Changing a minibinder against a cupin domain protein

The target was a bacterial cupin type-2 domain-containing protein.

Target sequence: MLTKVNVVNEVNALGQLFVYKKIARLNEHVLSVVQVENRTLDFHVHDLSDELFYVIEGSFELETKEGLTKVNQGEFIIVPRNTPHRPVVGKLTKFLMIELEGTLNKENSGDLYED

Starting minibinder sequence: SRELEERLKRRLERRYERMYDAYMDLFEWYARRGRLASFFPPRHPLHRLYEELVREGASPEEIERRLEERIRRRFRRAFERELRRLRRRLRAAQ

Computed backbone of the complex, before any changes:
Amino acid sequence: MLTKVNVVNEVNALGQLFVYKKIARLNEHVLSVVQVENRTLDFHVHDLSDELFYVIEGSFELETKEGLTKVNQGEFIIVPRNTPHRPVVGKLTKFLMIELEGTLNKENSGDLYED
Amino acid sequence: SRELEERLKRRLERRYERMYDAYMDLFEWYARRGRLASFFPPRHPLHRLYEELVREGASPEEIERRLEERIRRRFRRAFERELRRLRRRLRAAQ
């Protein structure tokens, strides 16, 4: 039986900011939703996976060496692997994320920093 | 087997080396442009270290050296965490 997923309903049902929920798998890729507000993360690098950020609601800026790129509702950006990047998020923004399984996990979160 | 573990360890090590190199290329790019004040986000521990070093009057070169040492340590610790996870998975498969 085929199962459809409403991405808007999934992200709106999240009870927390900054927590990724896996909502589907497509081959070796995982689709996840997350919501973020008022945060700039440290730069991240993923060596094996490209990373897709799709804006379900809100807007954010993606920072790389080339500067800031604004991504508005209904748009996506794909960050190639081996590209240091960080999201810069002001207002509440709801994302669909797509990357290889294991790129985002709770203990690692793509964040290599611990002190 | 030990040969398998060593091969997987070296592969993991090279992955972390590539990620570290890419991160440091960006860090150095910011440093060359005098923009380290905006490299780490405001709540990041290394942003606080940056601010302390500036208040102490450290040279730009000393600031860069101190921050690079901490970045390298963080990547090494991240690699070591993943290596421990790899070893646990290999033992569980026996």

All structures and binding effects here were computed rather than measured, so read them as predictions.

The first design made the changes R15N, M19Q, W29Q and R43F. In the binder's first helix, R15 had formed a salt bridge with target D47 and rested against target L48, M19 had touched target V45 and D47, and W29 had leaned on target K65. Loop residue R43 had only grazed target N38 and R39. I'd call this set a heavy loser for predicted binding. No reliable bound arrangement emerged, perhaps because the polar amides gave up both charge pairing and nonpolar surface.

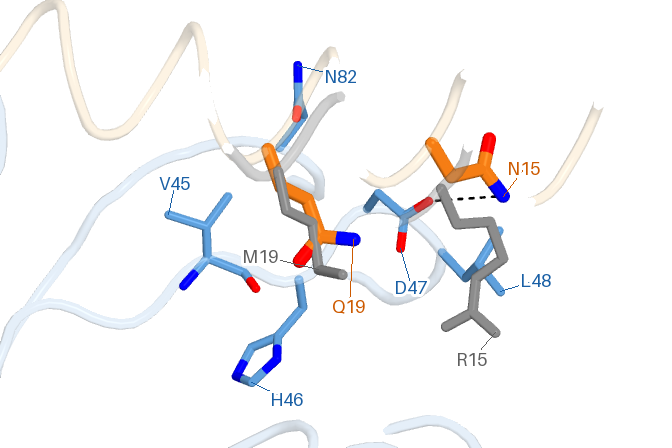
M19Q and R15N near target V45, D47 and L48, with old side chains gray, new ones orange and target residues blue. Only one of the repeated predictions is pictured each time, with dashes for its possible hydrogen bonds; the text follows the consensus of the predictions, so the two can differ.

The starting binder, still the current lead, next received R15Y, P45W and R81F. Of these positions, only R15 had held steady contacts, with target D47 and L48. With these changes in place, the binder was predicted to bind worse. Y15 touched target D47 without a salt bridge, W45 reached target D115, and F81 found no partner. Binder H44 also lost its hydrogen bond to target D42, and binder A22 left target P84. The new packing apparently did not repay these losses.

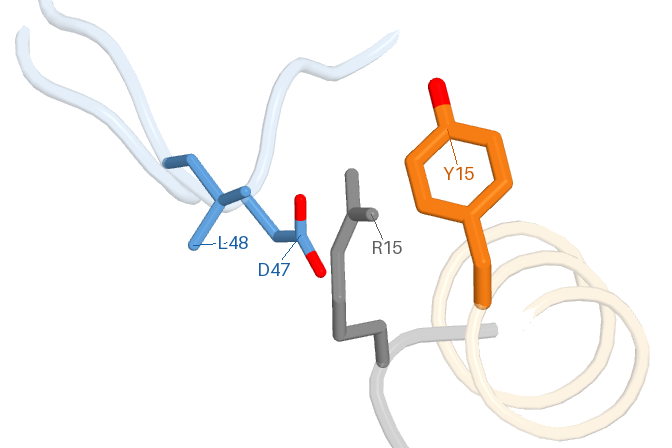
R15Y beside target D47 and L48.

R15K, Y23R and Y30T altered the partner of target D47 along with two first-helix tyrosines. Both rings had lain against target F43, with Y23 hydrogen bonding to target D42 and Y30 to target E63. This variant was predicted to associate far less readily than the current lead. It had no dependable pose. Since lysine preserved the positive charge, losing the rings around target F43 was a plausible cause.

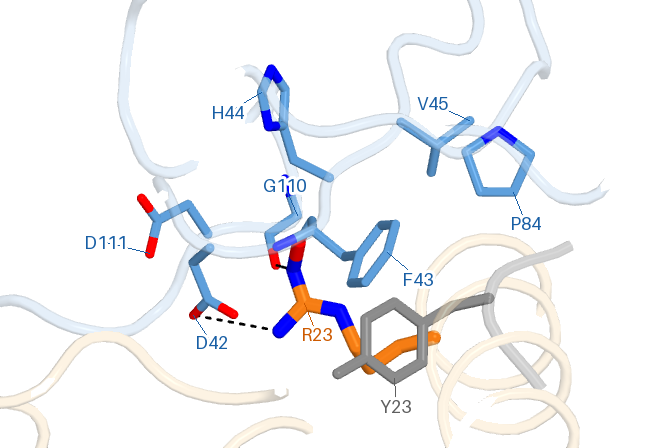
Y23R among target D42, F43, V45 and P84.

Another design combined R18Q, L26R, R43Y and R85K. In the first helix, R18 had paired with target D47 and L26 had nestled against target F43, K65 and P84, while R43 and R85 had scarcely reached the target. Binding was expected to decrease relative to the current lead. The binder shifted, Q18 lost the salt bridge, and binder W29 left target K65, although Y43 gained a hydrogen bond to the backbone of target T40. R26 kept leucine's neighbors but brought positive charge to target K65, as K85 did to target K106, so repulsion may have contributed.

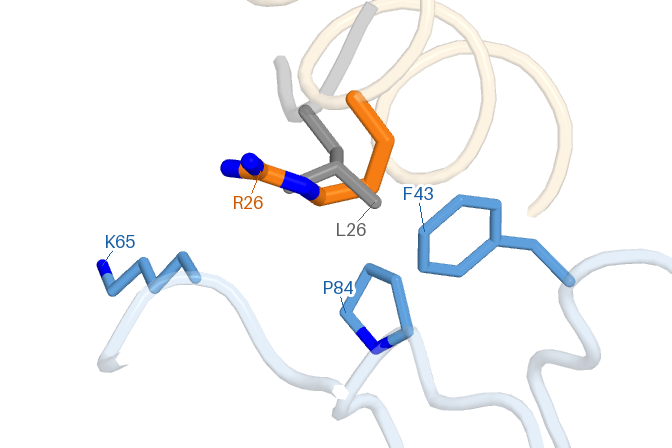
L26R beside target F43, K65 and P84.

R15N, F39R, F40L and E82T came next. R15 had paired with target D47, and F39, in the second helix, had pressed against target F43 and made a backbone hydrogen bond to target R86. F40 had brushed target D42 and R86, and E82 had no lasting contact. Taken together, the changes appeared to strongly disfavor modeled binding. The binder could not be placed with confidence. Arginine probably made a poor substitute for a ring lying between an aromatic and a positive target residue.

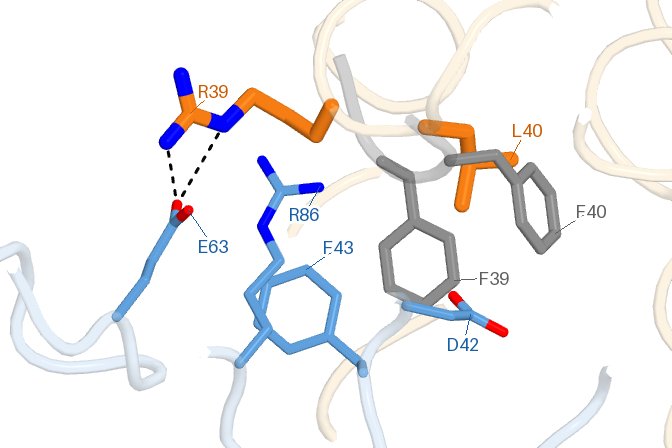
F39R and F40L near target D42, F43, E63 and R86.

F39S and R81M replaced that same ring beside target F43 and a fourth-helix arginine with no steady partner. I'd call this pair a large loss for predicted binding. No trustworthy complex was obtained. Serine can offer the same backbone hydrogen bond but little nonpolar surface, which made the missing ring the likelier cause.

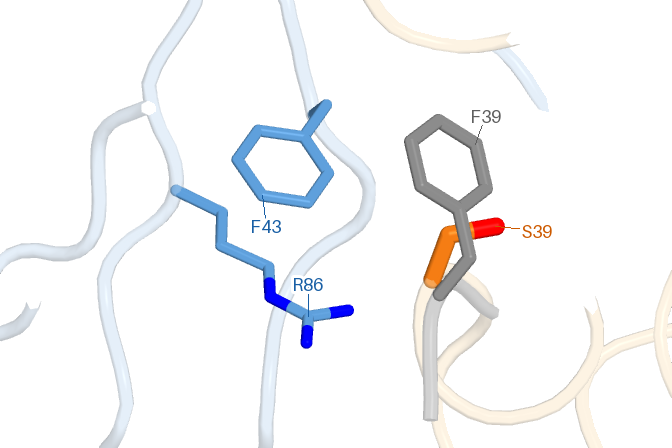
F39S beside target F43 and R86.

The next design carried R15E, S38L and P45V. R15 had bridged to target D47, the backbone of S38 had bonded to target R86, and P45, in the third helix, had no stable contact. With these in place, the binder was expected to bind much worse. Its placement was uncertain. Glutamate would plausibly repel target D47, though the other changes could also have disturbed the binder's local shape.

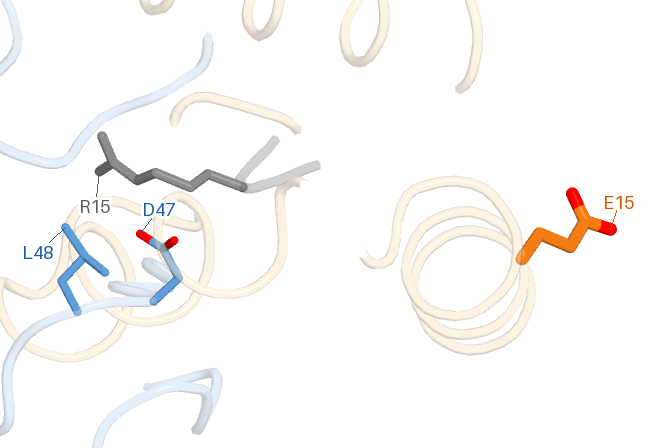
R15E near target D47 and L48, with the variant laid onto the earlier design's pose.

Y20F and L26M both fell in the first helix, where Y20 had no steady target contact and L26 had touched target F43, K65 and P84. The variant was predicted to associate more readily than the current lead, and it took that role. M26 kept those neighbors and added target T64, while binder Y30 gained a hydrogen bond to target R86. Flexible methionine may have fitted this patch well, but F20, though still out of contact, could have helped through the binder's own fold.

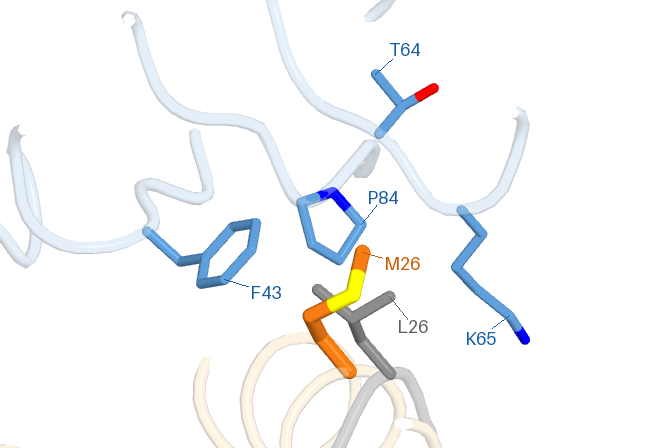
L26M among target F43, T64, K65 and P84.

Y30E, F39D, R43Y and R74W were then applied to that lead. Y30 and F39 had flanked target F43 and bonded to target R86, and Y30 also to target E63. R43 had sat near target R39, and R74 had skimmed target L112. Once these were included, binding was expected to fall sharply. No convincing pose remained. Acidic side chains probably could not replace the rings around target F43, and E30 may have repelled target E63.

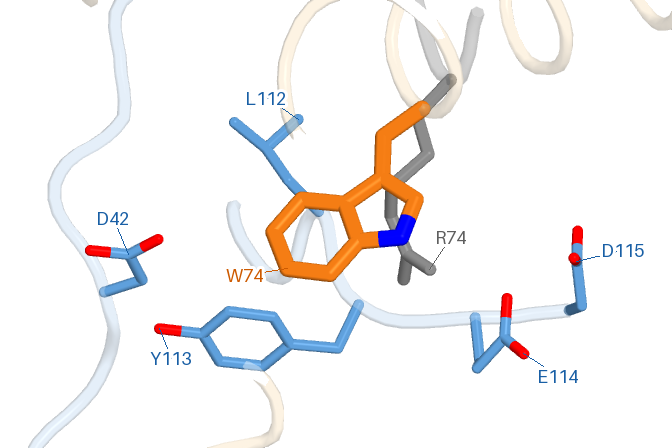
R74W near target D42, L112, Y113, E114 and D115.

R15M, A22D, W29Q and R85T followed. R15 and R85 had formed salt bridges with target D47 and E107 respectively, A22 had fitted against target V45 and P84, and W29 had covered target K65. As a group, the changes appeared to weigh heavily against predicted binding. M15 still touched target D47, but both salt bridges vanished and Q29 hardly reached target K65. D22 put a charge against nonpolar target P84, probably a further cost.

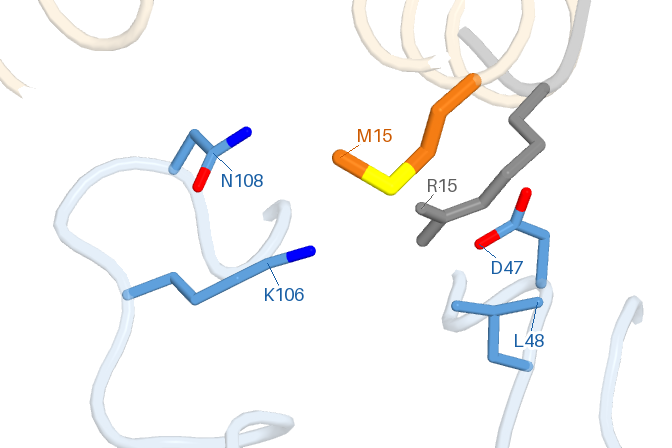
R15M near target D47, L48, K106 and N108.

M26L, E64A and R74Y restored the original leucine and altered the fourth helix. M26 had contacted target F43, T64, K65 and P84, whereas E64 and R74 had little or no contact. I'd call the combination neutral for predicted binding, and it was not kept. L26 lost target T64, binder Y23 lost target D42, and neither A64 nor Y74 engaged the target. Methionine's extra reach therefore seemed dispensable.

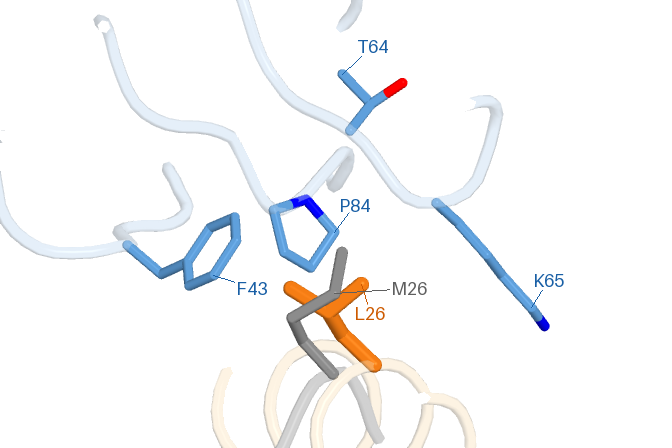
M26L among target F43, T64, K65 and P84.

M26L was also tried with P41T and A78G. M26 had occupied the patch around target F43, loop residue P41 had lain along target T40, L41 and D42, and A78 had no regular partner. With these changes, the binder was predicted to bind better, and it became the current lead. T41 kept touching target T40 and hydrogen bonded to target D42 through both backbone and side chain. L26 again lost target T64, G78 stayed out of contact, and binder M19 gained target H46. Threonine has the backbone NH and hydroxyl that proline lacks, a likely explanation, although no design isolated it.

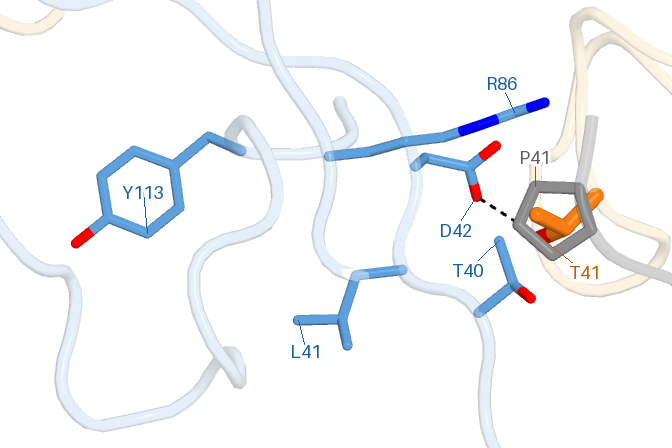
P41T beside target T40, L41 and D42.

On this background, M24V and R74Y replaced a first-helix residue without steady contact and an arginine that now bonded to the backbone of target Y113. The variant was predicted to associate about as readily as the current lead, which stayed. V24 remained unengaged, Y74 settled against target L112, and binder H44 and P45 met target Y113. The added contacts may simply have offset the lost hydrogen bond.

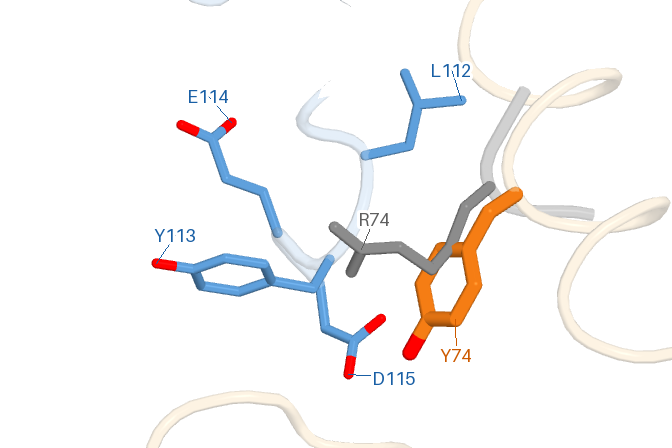
R74Y beside target L112, Y113, E114 and D115.

Y16R, E28R, S38T and R74Y were introduced together. Y16 and E28, in the first helix, had lacked stable contacts, the backbone of S38 had bonded to target R86, and R74 had bonded to the backbone of target Y113. Binding was expected to increase, and all four changes passed into the current lead. R16 formed a salt bridge with target D47 as binder R18 lost its own, and binder Y23 gained target V45. T38 kept the backbone bond, R28 had no partner, and Y74 only grazed target E114. Extra positive charge may have suited this acidic surface, but an exchange of salt bridges did not clearly explain the gain.

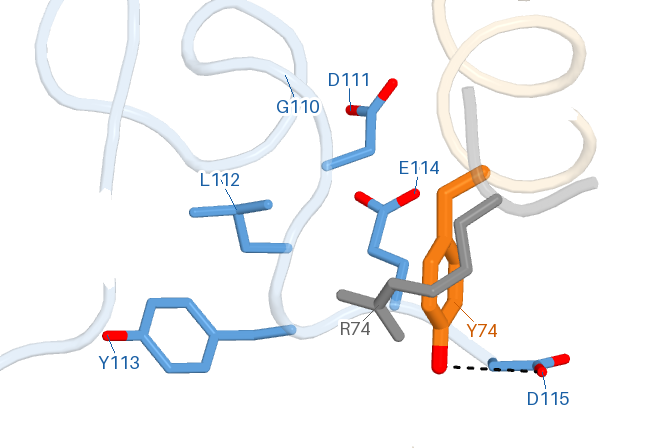
R74Y near the target stretch from G110 to D115.

Y23F and E82D changed a ring lying against target F43, V45 and L112 and a fourth-helix glutamate just within reach of target N108. Taken on its own, this pair appeared neutral for modeled binding and was not carried forward. F23 kept its neighbors and added target P84, suggesting that the hydroxyl was unnecessary here. Any benefit may have been canceled as D82 approached the like charge of target D47 and binder R16 lost its salt bridge.

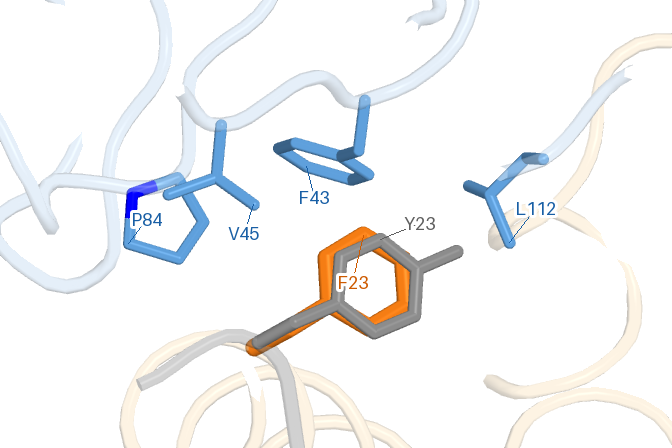
Y23F among target F43, V45, P84 and L112.

R15D and F75K replaced the arginine bridging to target D47 and a fourth-helix ring resting on target V45 and G110. I'd call this pair a major setback for predicted binding, and the current lead stood. D15 still touched target D47 and L48 but formed no salt bridge, K75 lay against target L112 instead, and binder D25 lost its pairing with target K65. Both the facing acids and the loss of nonpolar cover were plausible causes.

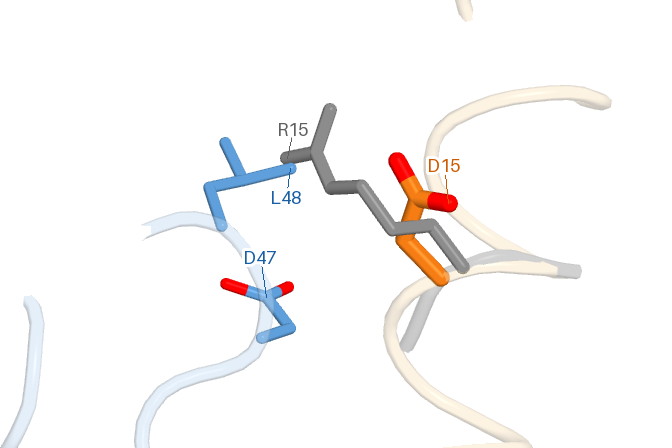
R15D beside target D47 and L48.

The best design overall carried Y16R, Y20F, E28R, S38T, P41T, R74Y and A78G, with position 26 back at leucine. Its interface was modeled with confidence, and it was predicted to bind far better than the starting binder.

Final sequence: SRELEERLKRRLERRRERMFDAYMDLFRWYARRGRLATFFTPRHPLHRLYEELVREGASPEEIERRLEERIRRYFRRGFERELRRLRRRLRAAQ

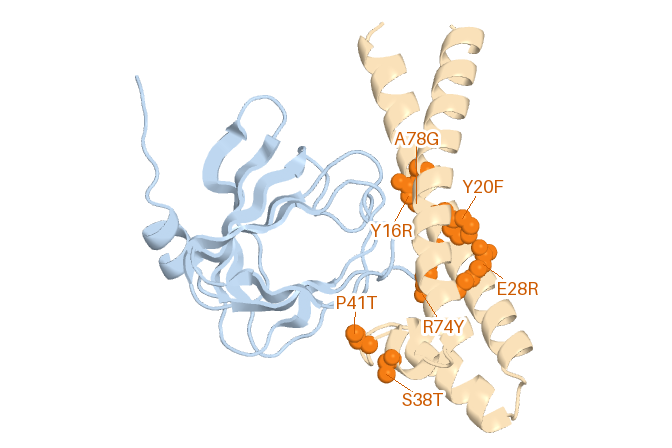
The whole final complex, with the target pale blue, the binder pale orange and side chains that differ from the start as orange spheres.

The predictions favored a binder that surrounded target F43 with aromatic rings at positions 23, 30 and 39 and leucine or methionine at 26. Tyrosine and phenylalanine both appeared acceptable at 23. The better designs also kept binder M19 and F75 by target V45, small A22 against target P84, and W29 over target K65.

Around that nonpolar center, they favored complementary polar groups: arginine at 15, and perhaps 16, for target D47, threonine at 41 for target D42, and backbone hydrogen bonds from 38 and 39 to target R86. In the final model, binder D25, R81 and R85 paired with target K65, E114 and E107 respectively.

Every design that replaced binder R15 or F39 was predicted to bind worse, though always with other changes alongside. The predictions argued against trading the central rings for small or charged side chains, putting charge at binder positions 22, 26 or 75, and facing target D47 with an acid at position 15.